# Shaping a nanobody against a Moraxellaceae exonuclease

The starting design is a 124-residue nanobody that sits across a helical surface and a strand of its target, an exonuclease from Moraxellaceae. All structures and binding effects here are computed, not measured.

Target sequence: MNFVTIDVETANSDVGSICQIGLAKYLNGKLIDTYSTLILPQTSFSRQNIEVHGITSSMVKDAPSMYDIYGQILKLGLS

Starting design: QVQLQESGGGLVQAGGSLRLSCAASEHDDSILLMGWFRQAPGKEREFVAAINVSDGYTYYADSVKGRFTISRDNAKRTQYLQMSSLKPEDTAVYYCAAVKLLLRGGRIVLEFYWGQGTQVTVSS

This is the structural model for those sequences.
């Protein structure tokens, strides 16, 4: 079975506030590739979430947005 | 499971235009993106264009930017690819695609769903 998992950290309690993603590609149940990046979220950071993962607004100021990441996924043909 | 039906392919002269359509068989809230990929003989399938279902944000491959326009009618669950200034290198089978964002075992997974394809042939 071939698949990709996505793990996320969020800037606040809104599930759409992704500030970091990790991708893991599996071929026949084995991990064959990983990729991770910070994400510029569309909303602000809460102190609570920062304390959990350590990612602050200043760390992501130049990071790609989730829109940019979706574009890369489309162009690379992740399936 | 959602099913995708393409239409609008055909033969056209270089510099001409075509409009492709793709209709989804059912409403599905997990669909994040709808789009188009193409595959020429002997080549890998490649991305062409996509649209975010929820807010209309669009994506284009560099090779088609400025020539192709993707749009969507949410009420009809139909997306359109307007192709203009067509070139012989645009000749391919064009596949409608849906990308679902799913939660499986606590993890976010992307899955691609494909139509059967429609042939576009651009003659010189």
């Amino acid at each position: 079975m071939n698949f990709v998992t996505i793990d996320v950290e969020t800037a606040n309690s809104d599930v759409g506030s992704i500030c970091q993603i990790g991708l893991a590609k599996y071929l026949n149940g084995k991990l064959i590739d990983t990729y991770s990046t910070l994400i510029l979220p569309q909303t602000s950071f809460s102190r609570q979430n920062i304390e959990v993962h350590g990612i602050t607004s200043s760390m992501v100021k130049d990071a790609p947005s989730m829109y940019d990441i979706y574009g890369q996924i489309l162009k690379l043909g992740l399936s | 499971q959602v099913q995708l039906q393409e239409s609008g392919g055909g033969l056209v002269q270089a510099g001409g235009s075509l409009r492709l359509s793709c209709a989804a068989s059912e409403h599905d809230d997990s669909i994040l993106l709808m789009g188009w990929f193409r595959q020429a003989p002997g080549k890998e399938r490649e991305f062409v264009a996509a649209i975010n279902v929820s807010d209309g944000y669009t994506y284009y491959a560099d090779s088609v930017k400025g020539r192709f326009t993707i749009s969507r009618d949410n009420a009809k669950r139909t997306q359109y690819l307007q192709m203009s200034s067509l070139k012989p290198e645009d000749t391919a089978v064009y596949y409608c695609a849906a990308v679902k964002l799913l939660l499986r075992g606590g993890r976010i997974v992307l899955e691609f769903y494909w139509g059967q394809g429609t042939q576009v042939t651009v003659s010189s």

Residues are numbered sequentially along each chain, not by an antibody scheme. On the helical surface, target Leu74 is surrounded by binder Leu33, Phe37, Phe47, Ala50 and Tyr59, while target Tyr67 meets Asp55, Tyr57 and Tyr59 of the binder's CDR2 loop. CDR3 reaches the strand, where its Ile108 makes a backbone hydrogen bond with target Ile6. This design is the first running best.

## 1. Positions 107 and 112

With phenylalanine in place of Arg107 and tryptophan in place of Phe112, predicted binding is essentially unchanged, and neither CDR3 swap is kept. Arg107 hydrogen-bonds to target Thr5 and forms a salt bridge with target Asp7, whereas phenylalanine finds no lasting partner. The larger ring at 112 trades target Leu78 for Val4, Ile73 and Gly77, so a gain may offset a loss.

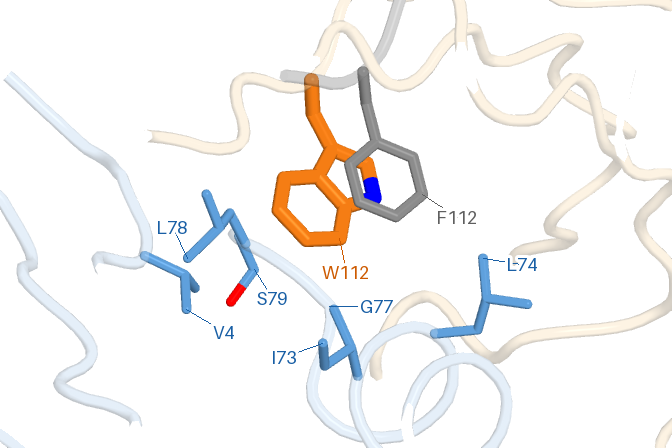
Tryptophan (orange) in place of Phe112 (gray), with target residues including Val4, Ile73, Gly77 and Leu78 in blue. Each close-up shows one of several predicted models, with close polar atoms joined by dashes; the discussion ignores those that don't recur across predictions.

## 2. Positions 59, 109 and 110

A variant with arginine in place of Tyr59, alanine in place of Val109 and methionine in place of Leu110 is expected to be a weaker binder. It cannot be placed reliably, so only the old contacts offer clues. Tyr59 covers target Tyr67, Tyr70, Gly71 and Leu74, a largely nonpolar patch that may suit a charge poorly. Leu110 touches target Ile6 and Ile73, while Val109 only grazes target Val4.

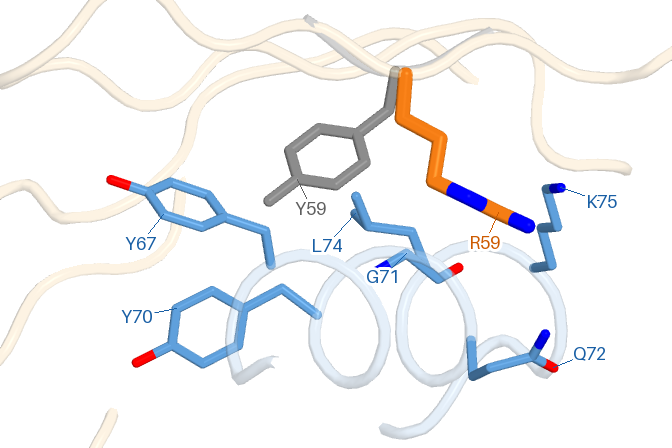
Arginine in place of Tyr59, overlaid on the earlier pose near target Tyr67, Tyr70, Gly71 and Leu74.

## 3. Positions 101 and 112

Putting isoleucine in place of Leu101 and asparagine in place of Phe112 is predicted to diminish binding. No clear binding arrangement emerges. Leu101 hardly reaches target Tyr70, so the likelier cost is replacing the ring against target Leu78 with a small polar amide.

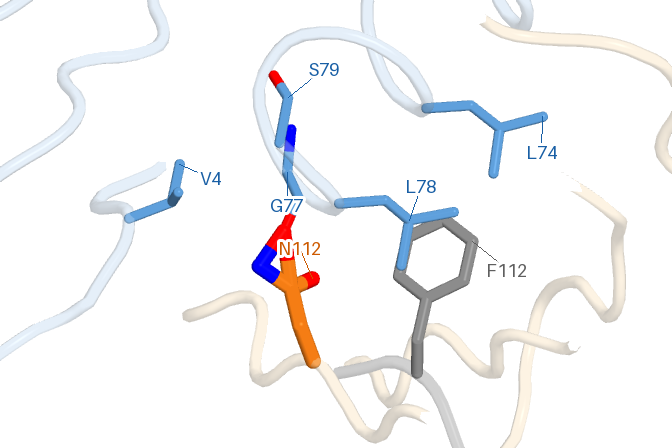
Asparagine in place of Phe112, near target Leu74, Gly77 and Leu78.

## 4. Positions 57, 99 and 108

With alanine in place of Tyr57, glutamate in place of Val99 and leucine in place of Ile108, predicted binding is reduced. The new contacts are uncertain. Alanine removes the ring against target Tyr67, glutamate brings charge near target Leu74, and leucine reshapes the side chain touching target Ile6 and Val8. Any of these could contribute.

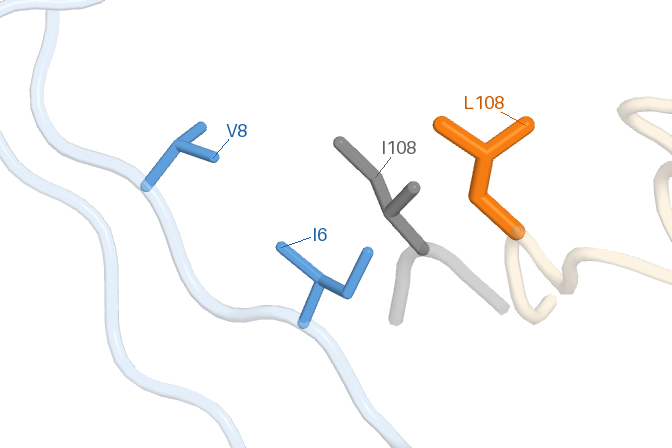
Leucine in place of Ile108, overlaid on the earlier pose beside target Ile6 and Val8.

## 5. Positions 32 and 108

Combining tryptophan in place of Leu32 with aspartate in place of Ile108 is predicted to boost binding, and this variant becomes the running best. In CDR1, Leu32 touched target Tyr70, while the broader tryptophan reaches target Met66 and Ile73, plausibly burying more nonpolar surface. Asp108 gives up side-chain packing but keeps the backbone bond to target Ile6.

The whole binder also shifts. Its Phe37 and Arg45 engage target Leu78, and its Tyr59 loses a hydrogen bond to the backbone of target Tyr67. Neither swap can be credited alone.

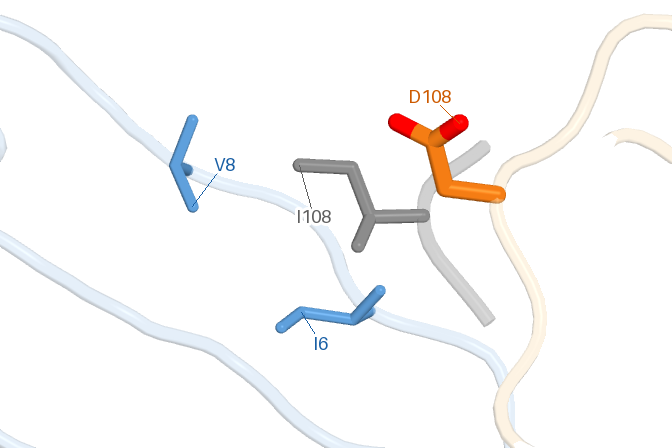
Aspartate in place of Ile108, beside target Ile6 and Val8.

## 6. Positions 57 and 108

With asparagine in place of Tyr57 and isoleucine in place of Asp108, the nanobody is predicted to bind much more weakly. Isoleucine regains packing against target Ile6, and asparagine still touches target Tyr67. However, binder Asp55 loses its hydrogen bond to that tyrosine, as does binder Arg45 to the backbone of target Leu78. The ring at 57 may support its neighbours in a way an amide cannot.

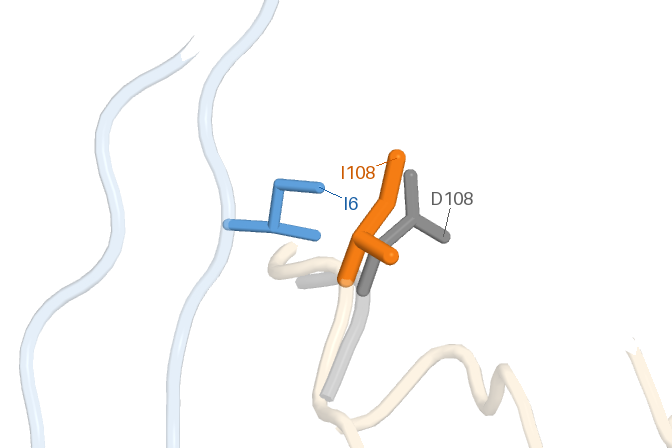
Isoleucine in place of Asp108, beside target Ile6.

## 7. Positions 107 and 112

Isoleucine in place of Arg107 and valine in place of Phe112 leave predicted binding greatly reduced. The variant has no dependable placement. In the running best, Arg107 rests against target Thr5, and Phe112 now spans target Val4, Ile73 and Gly77. Valine is hydrophobic too, but probably too short to bridge strand and helix.

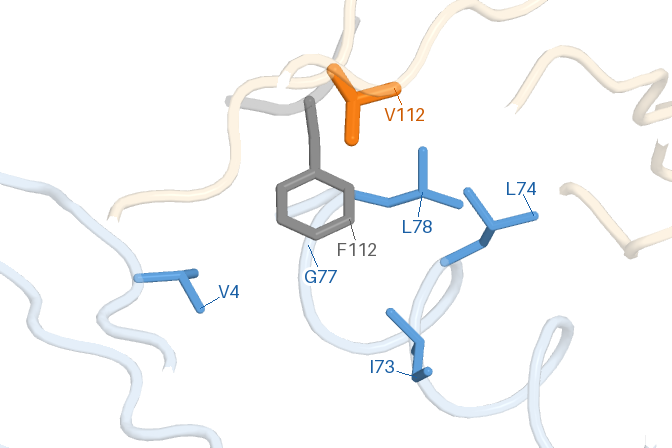
Valine in place of Phe112, near target Val4, Ile73 and Gly77.

## 8. Positions 57 and 112

The variant with valine in place of Tyr57 and isoleucine in place of Phe112 is expected to be a far weaker binder. Its position on the target is unresolved. Both swaps exchange a flat ring for a smaller branched side chain, suggesting that hydrophobicity alone is not enough at one or both sites.

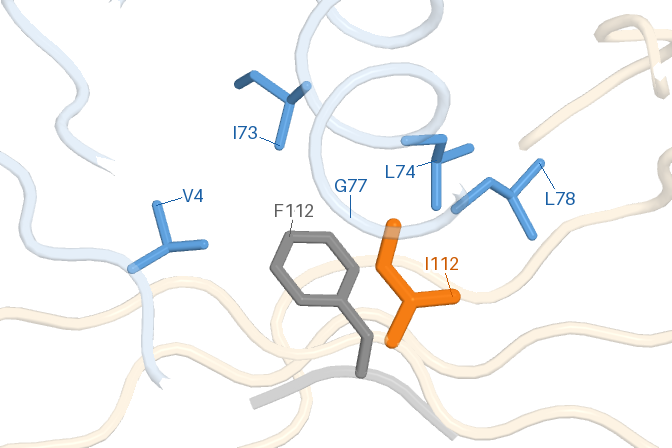
Isoleucine in place of Phe112, overlaid on the earlier pose near target Val4, Ile73 and Gly77.

## 9. Positions 57 and 59

With phenylalanine in place of Tyr57 and histidine in place of Tyr59, predicted binding is about the same, and the running best stands. Each new ring keeps its predecessor's partner, target Tyr67 and Asp68 respectively. The hydroxyl at 57 therefore seems dispensable when the ring remains.

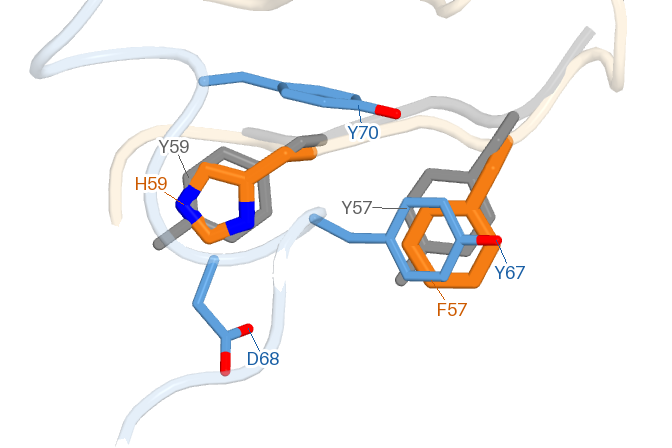
Histidine in place of Tyr59 and phenylalanine in place of Tyr57, near target Tyr67, Asp68 and Tyr70.

## 10. Positions 59 and 108

Pairing phenylalanine in place of Tyr59 with threonine in place of Asp108 is predicted to diminish binding. The ring at 59 moves from target Asp68 to Tyr70, threonine adds packing against target Ile6, and binder Arg45 loses its bond to target Leu78. A polar group on the ring at 59, which histidine retains, may matter, although the second swap clouds that inference.

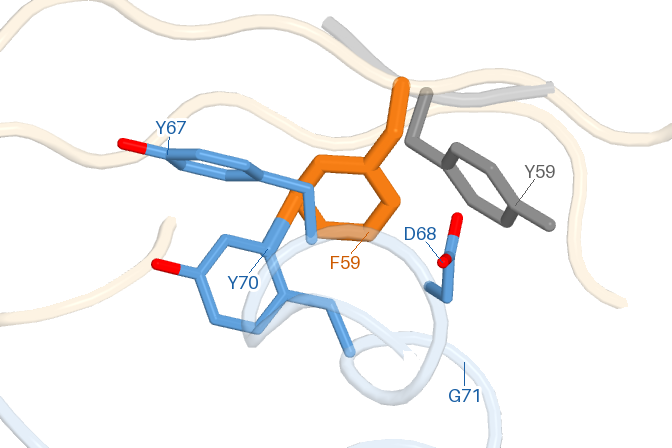
Phenylalanine in place of Tyr59, near target Asp68 and Tyr70.

## 11. Positions 57 and 109

Given aspartate in place of Tyr57 and alanine in place of Val109, the design is predicted to bind far more weakly. No settled complex emerges. Tyr57 lies against target Tyr67 and Val109 against target Phe3 and Thr5, so shortening both probably loosens the hold on helix and strand at once.

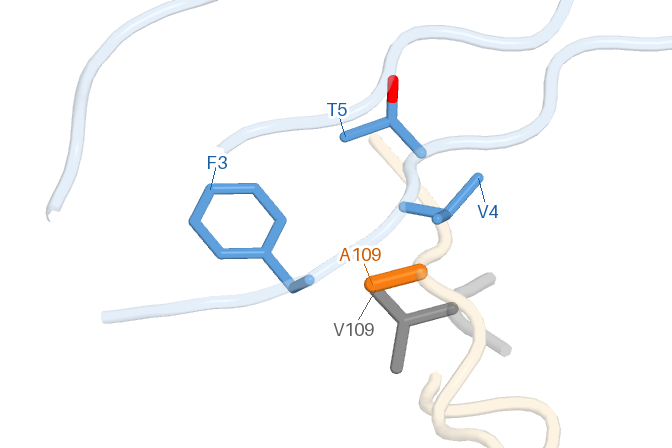
Alanine in place of Val109, near target Phe3, Val4 and Thr5.

## 12. Positions 33, 52 and 108

With isoleucine in place of Leu33, glutamine in place of Asn52 and leucine in place of Asp108, predicted binding is reduced. Positions 33 and 52 keep their contacts with target Tyr70, and leucine adds packing against target Ile6. Binder Arg45 loses its bond to target Leu78, but otherwise the contacts do little to explain the decline.

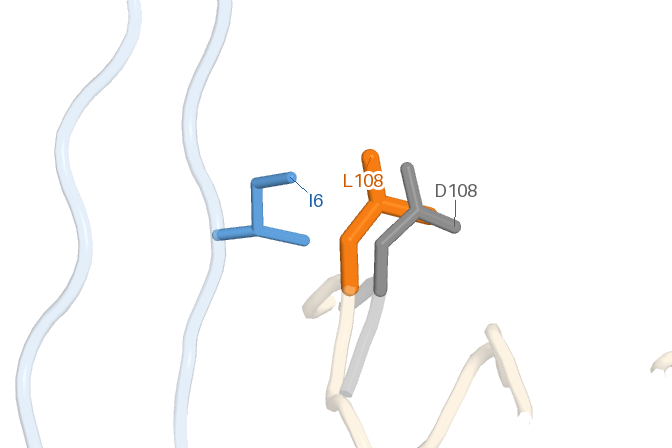
Leucine in place of Asp108, beside target Ile6.

## 13. Positions 50 and 112

Methionine in place of Ala50 and alanine in place of Phe112 are together predicted to diminish binding sharply. The variant's fit cannot be established. A methyl group is unlikely to cover target Val4, Ile73 and Gly77 as the ring does, and the long methionine may also fit poorly beside target Tyr70.

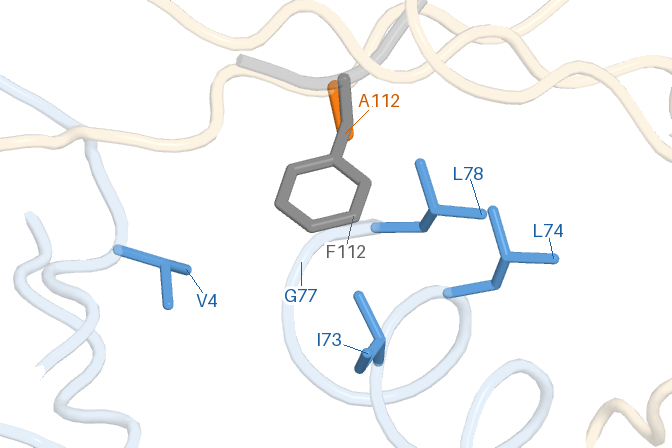
Alanine in place of Phe112, near target Val4, Ile73 and Gly77.

## 14. Positions 101, 108 and 112

A variant carrying phenylalanine in place of Leu101, serine in place of Asp108 and valine in place of Phe112 is expected to be a much weaker binder. It has no trustworthy pose. Leu101 only brushes target Ile6, and Asp108 binds that residue through its backbone, so suspicion falls mainly on the missing ring at 112.

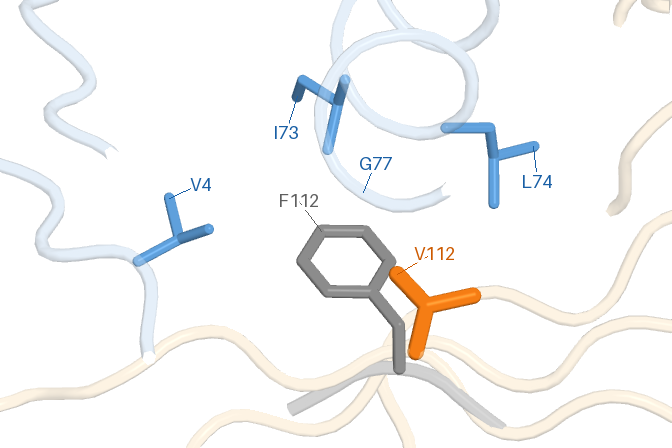
Valine in place of Phe112, overlaid on the earlier pose near target Val4, Ile73, Leu74 and Gly77.

## 15. Positions 52, 102 and 108

With glutamine in place of Asn52, proline in place of Leu102 and leucine in place of Asp108, predicted binding is improved, and all three swaps enter the running best. Gln52 preserves the hydrogen bond to target Tyr70. Binder Leu108 and Leu101 now press against target Ile6, and binder Leu110 against target Ile73, although the Arg45 hydrogen bond is lost.

Variant 12 shares two of these swaps, so the difference lies in gaining Pro102, keeping Leu33, or both. Neither residue at 102 makes a lasting target contact, but proline may stiffen CDR3 in a useful shape.

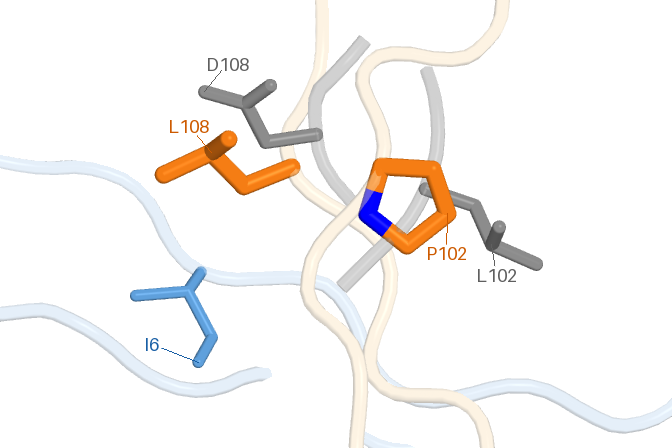
Leucine in place of Asp108 and proline in place of Leu102, shown with target Ile6.

## 16. Positions 50 and 101

With isoleucine in place of Ala50 and valine in place of Leu101, the nanobody is predicted to bind more tightly and becomes the running best. Ala50 had no stable contact at this stage, whereas isoleucine reaches target Leu74, which binder Leu33 and Val99 cease to touch. Valine maintains the contact with target Ile6, now joined by binder Leu110. A closer hydrophobic fit at either site could explain the gain.

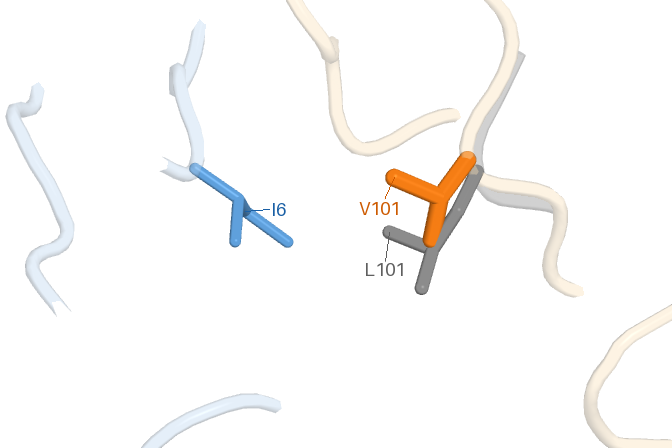
Valine in place of Leu101, beside target Ile6.

## 17. Positions 50, 52 and 112

Alanine in place of Ile50, phenylalanine in place of Gln52 and serine in place of Phe112 leave predicted binding greatly reduced. The new arrangement is unclear, but each swap removes something: the reach to target Leu74, the amide bonded to target Tyr70, and the ring over target Leu74, Gly77 and Leu78.

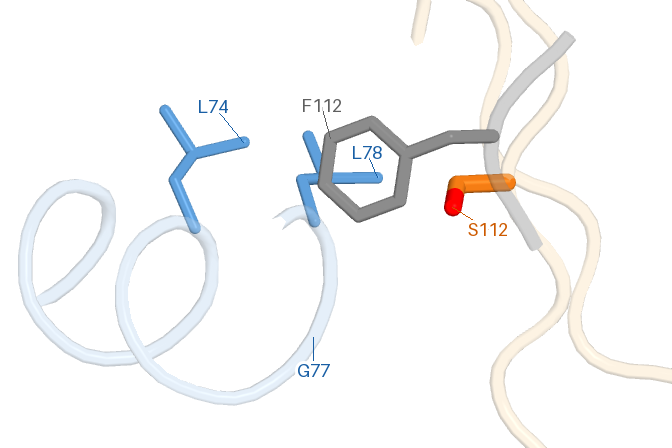
Serine in place of Phe112, near target Leu74, Gly77 and Leu78.

## 18. Positions 33 and 59

The variant with isoleucine in place of Leu33 and methionine in place of Tyr59 is predicted to bind much more weakly. Position 33 still meets target Tyr70, but methionine only skims target Tyr70 and Gly71, where tyrosine lay closely. Some CDR3 contacts with target Ile6, Ile73 and Leu78 also disappear. The lost ring is a plausible cause, though Ile33, also present in variant 12, may contribute.

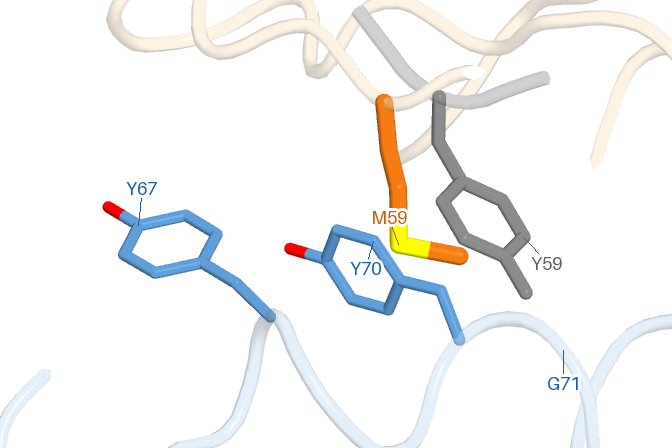
Methionine in place of Tyr59, near target Tyr67, Tyr70 and Gly71.

## What this target wants from a binder

The overall best is variant 16, which is expected to be a far stronger binder than the start. It carries the new residues Trp32, Ile50, Gln52, Val101, Pro102 and Leu108.

Final design: QVQLQESGGGLVQAGGSLRLSCAASEHDDSIWLMGWFRQAPGKEREFVAIIQVSDGYTYYADSVKGRFTISRDNAKRTQYLQMSSLKPEDTAVYYCAAVKVPLRGGRLVLEFYWGQGTQVTVSS

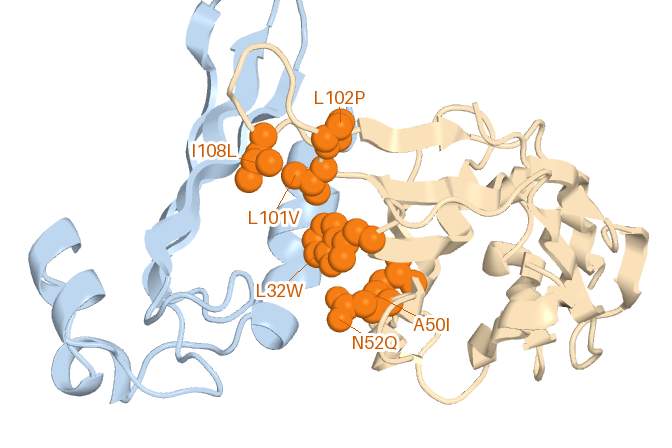
The whole final complex, with the target pale blue, the binder pale orange and side chains that differ from the start as orange spheres.

On the helical surface, the predictions favor rings and hydrophobic bulk. Binder Trp32 covers target Tyr70 and Ile73, binder Tyr57 and Tyr59 lie over target Tyr67, Tyr70 and Gly71, and binder Phe47 and Ile50 meet target Leu74. A large aromatic at 112 covers target Leu74, Gly77 and Leu78. Polar Gln52 and Asp55 on the binder supply hydrogen bonds to the two target tyrosines.

Along the strand, they favor backbone pairing of binder Leu108 and Leu110 with target Ile6 and Val4, backed by aliphatic side chains at 101, 108 and 110. The backbone bond at 108 survives quite different side chains, so the best choice there seems to depend on the rest of the design.

The predictions argue against non-aromatic residues at binder positions 57, 59 and 112. Such swaps always come with others, so none is isolated, but every variant that loses one of these rings is predicted to bind more weakly.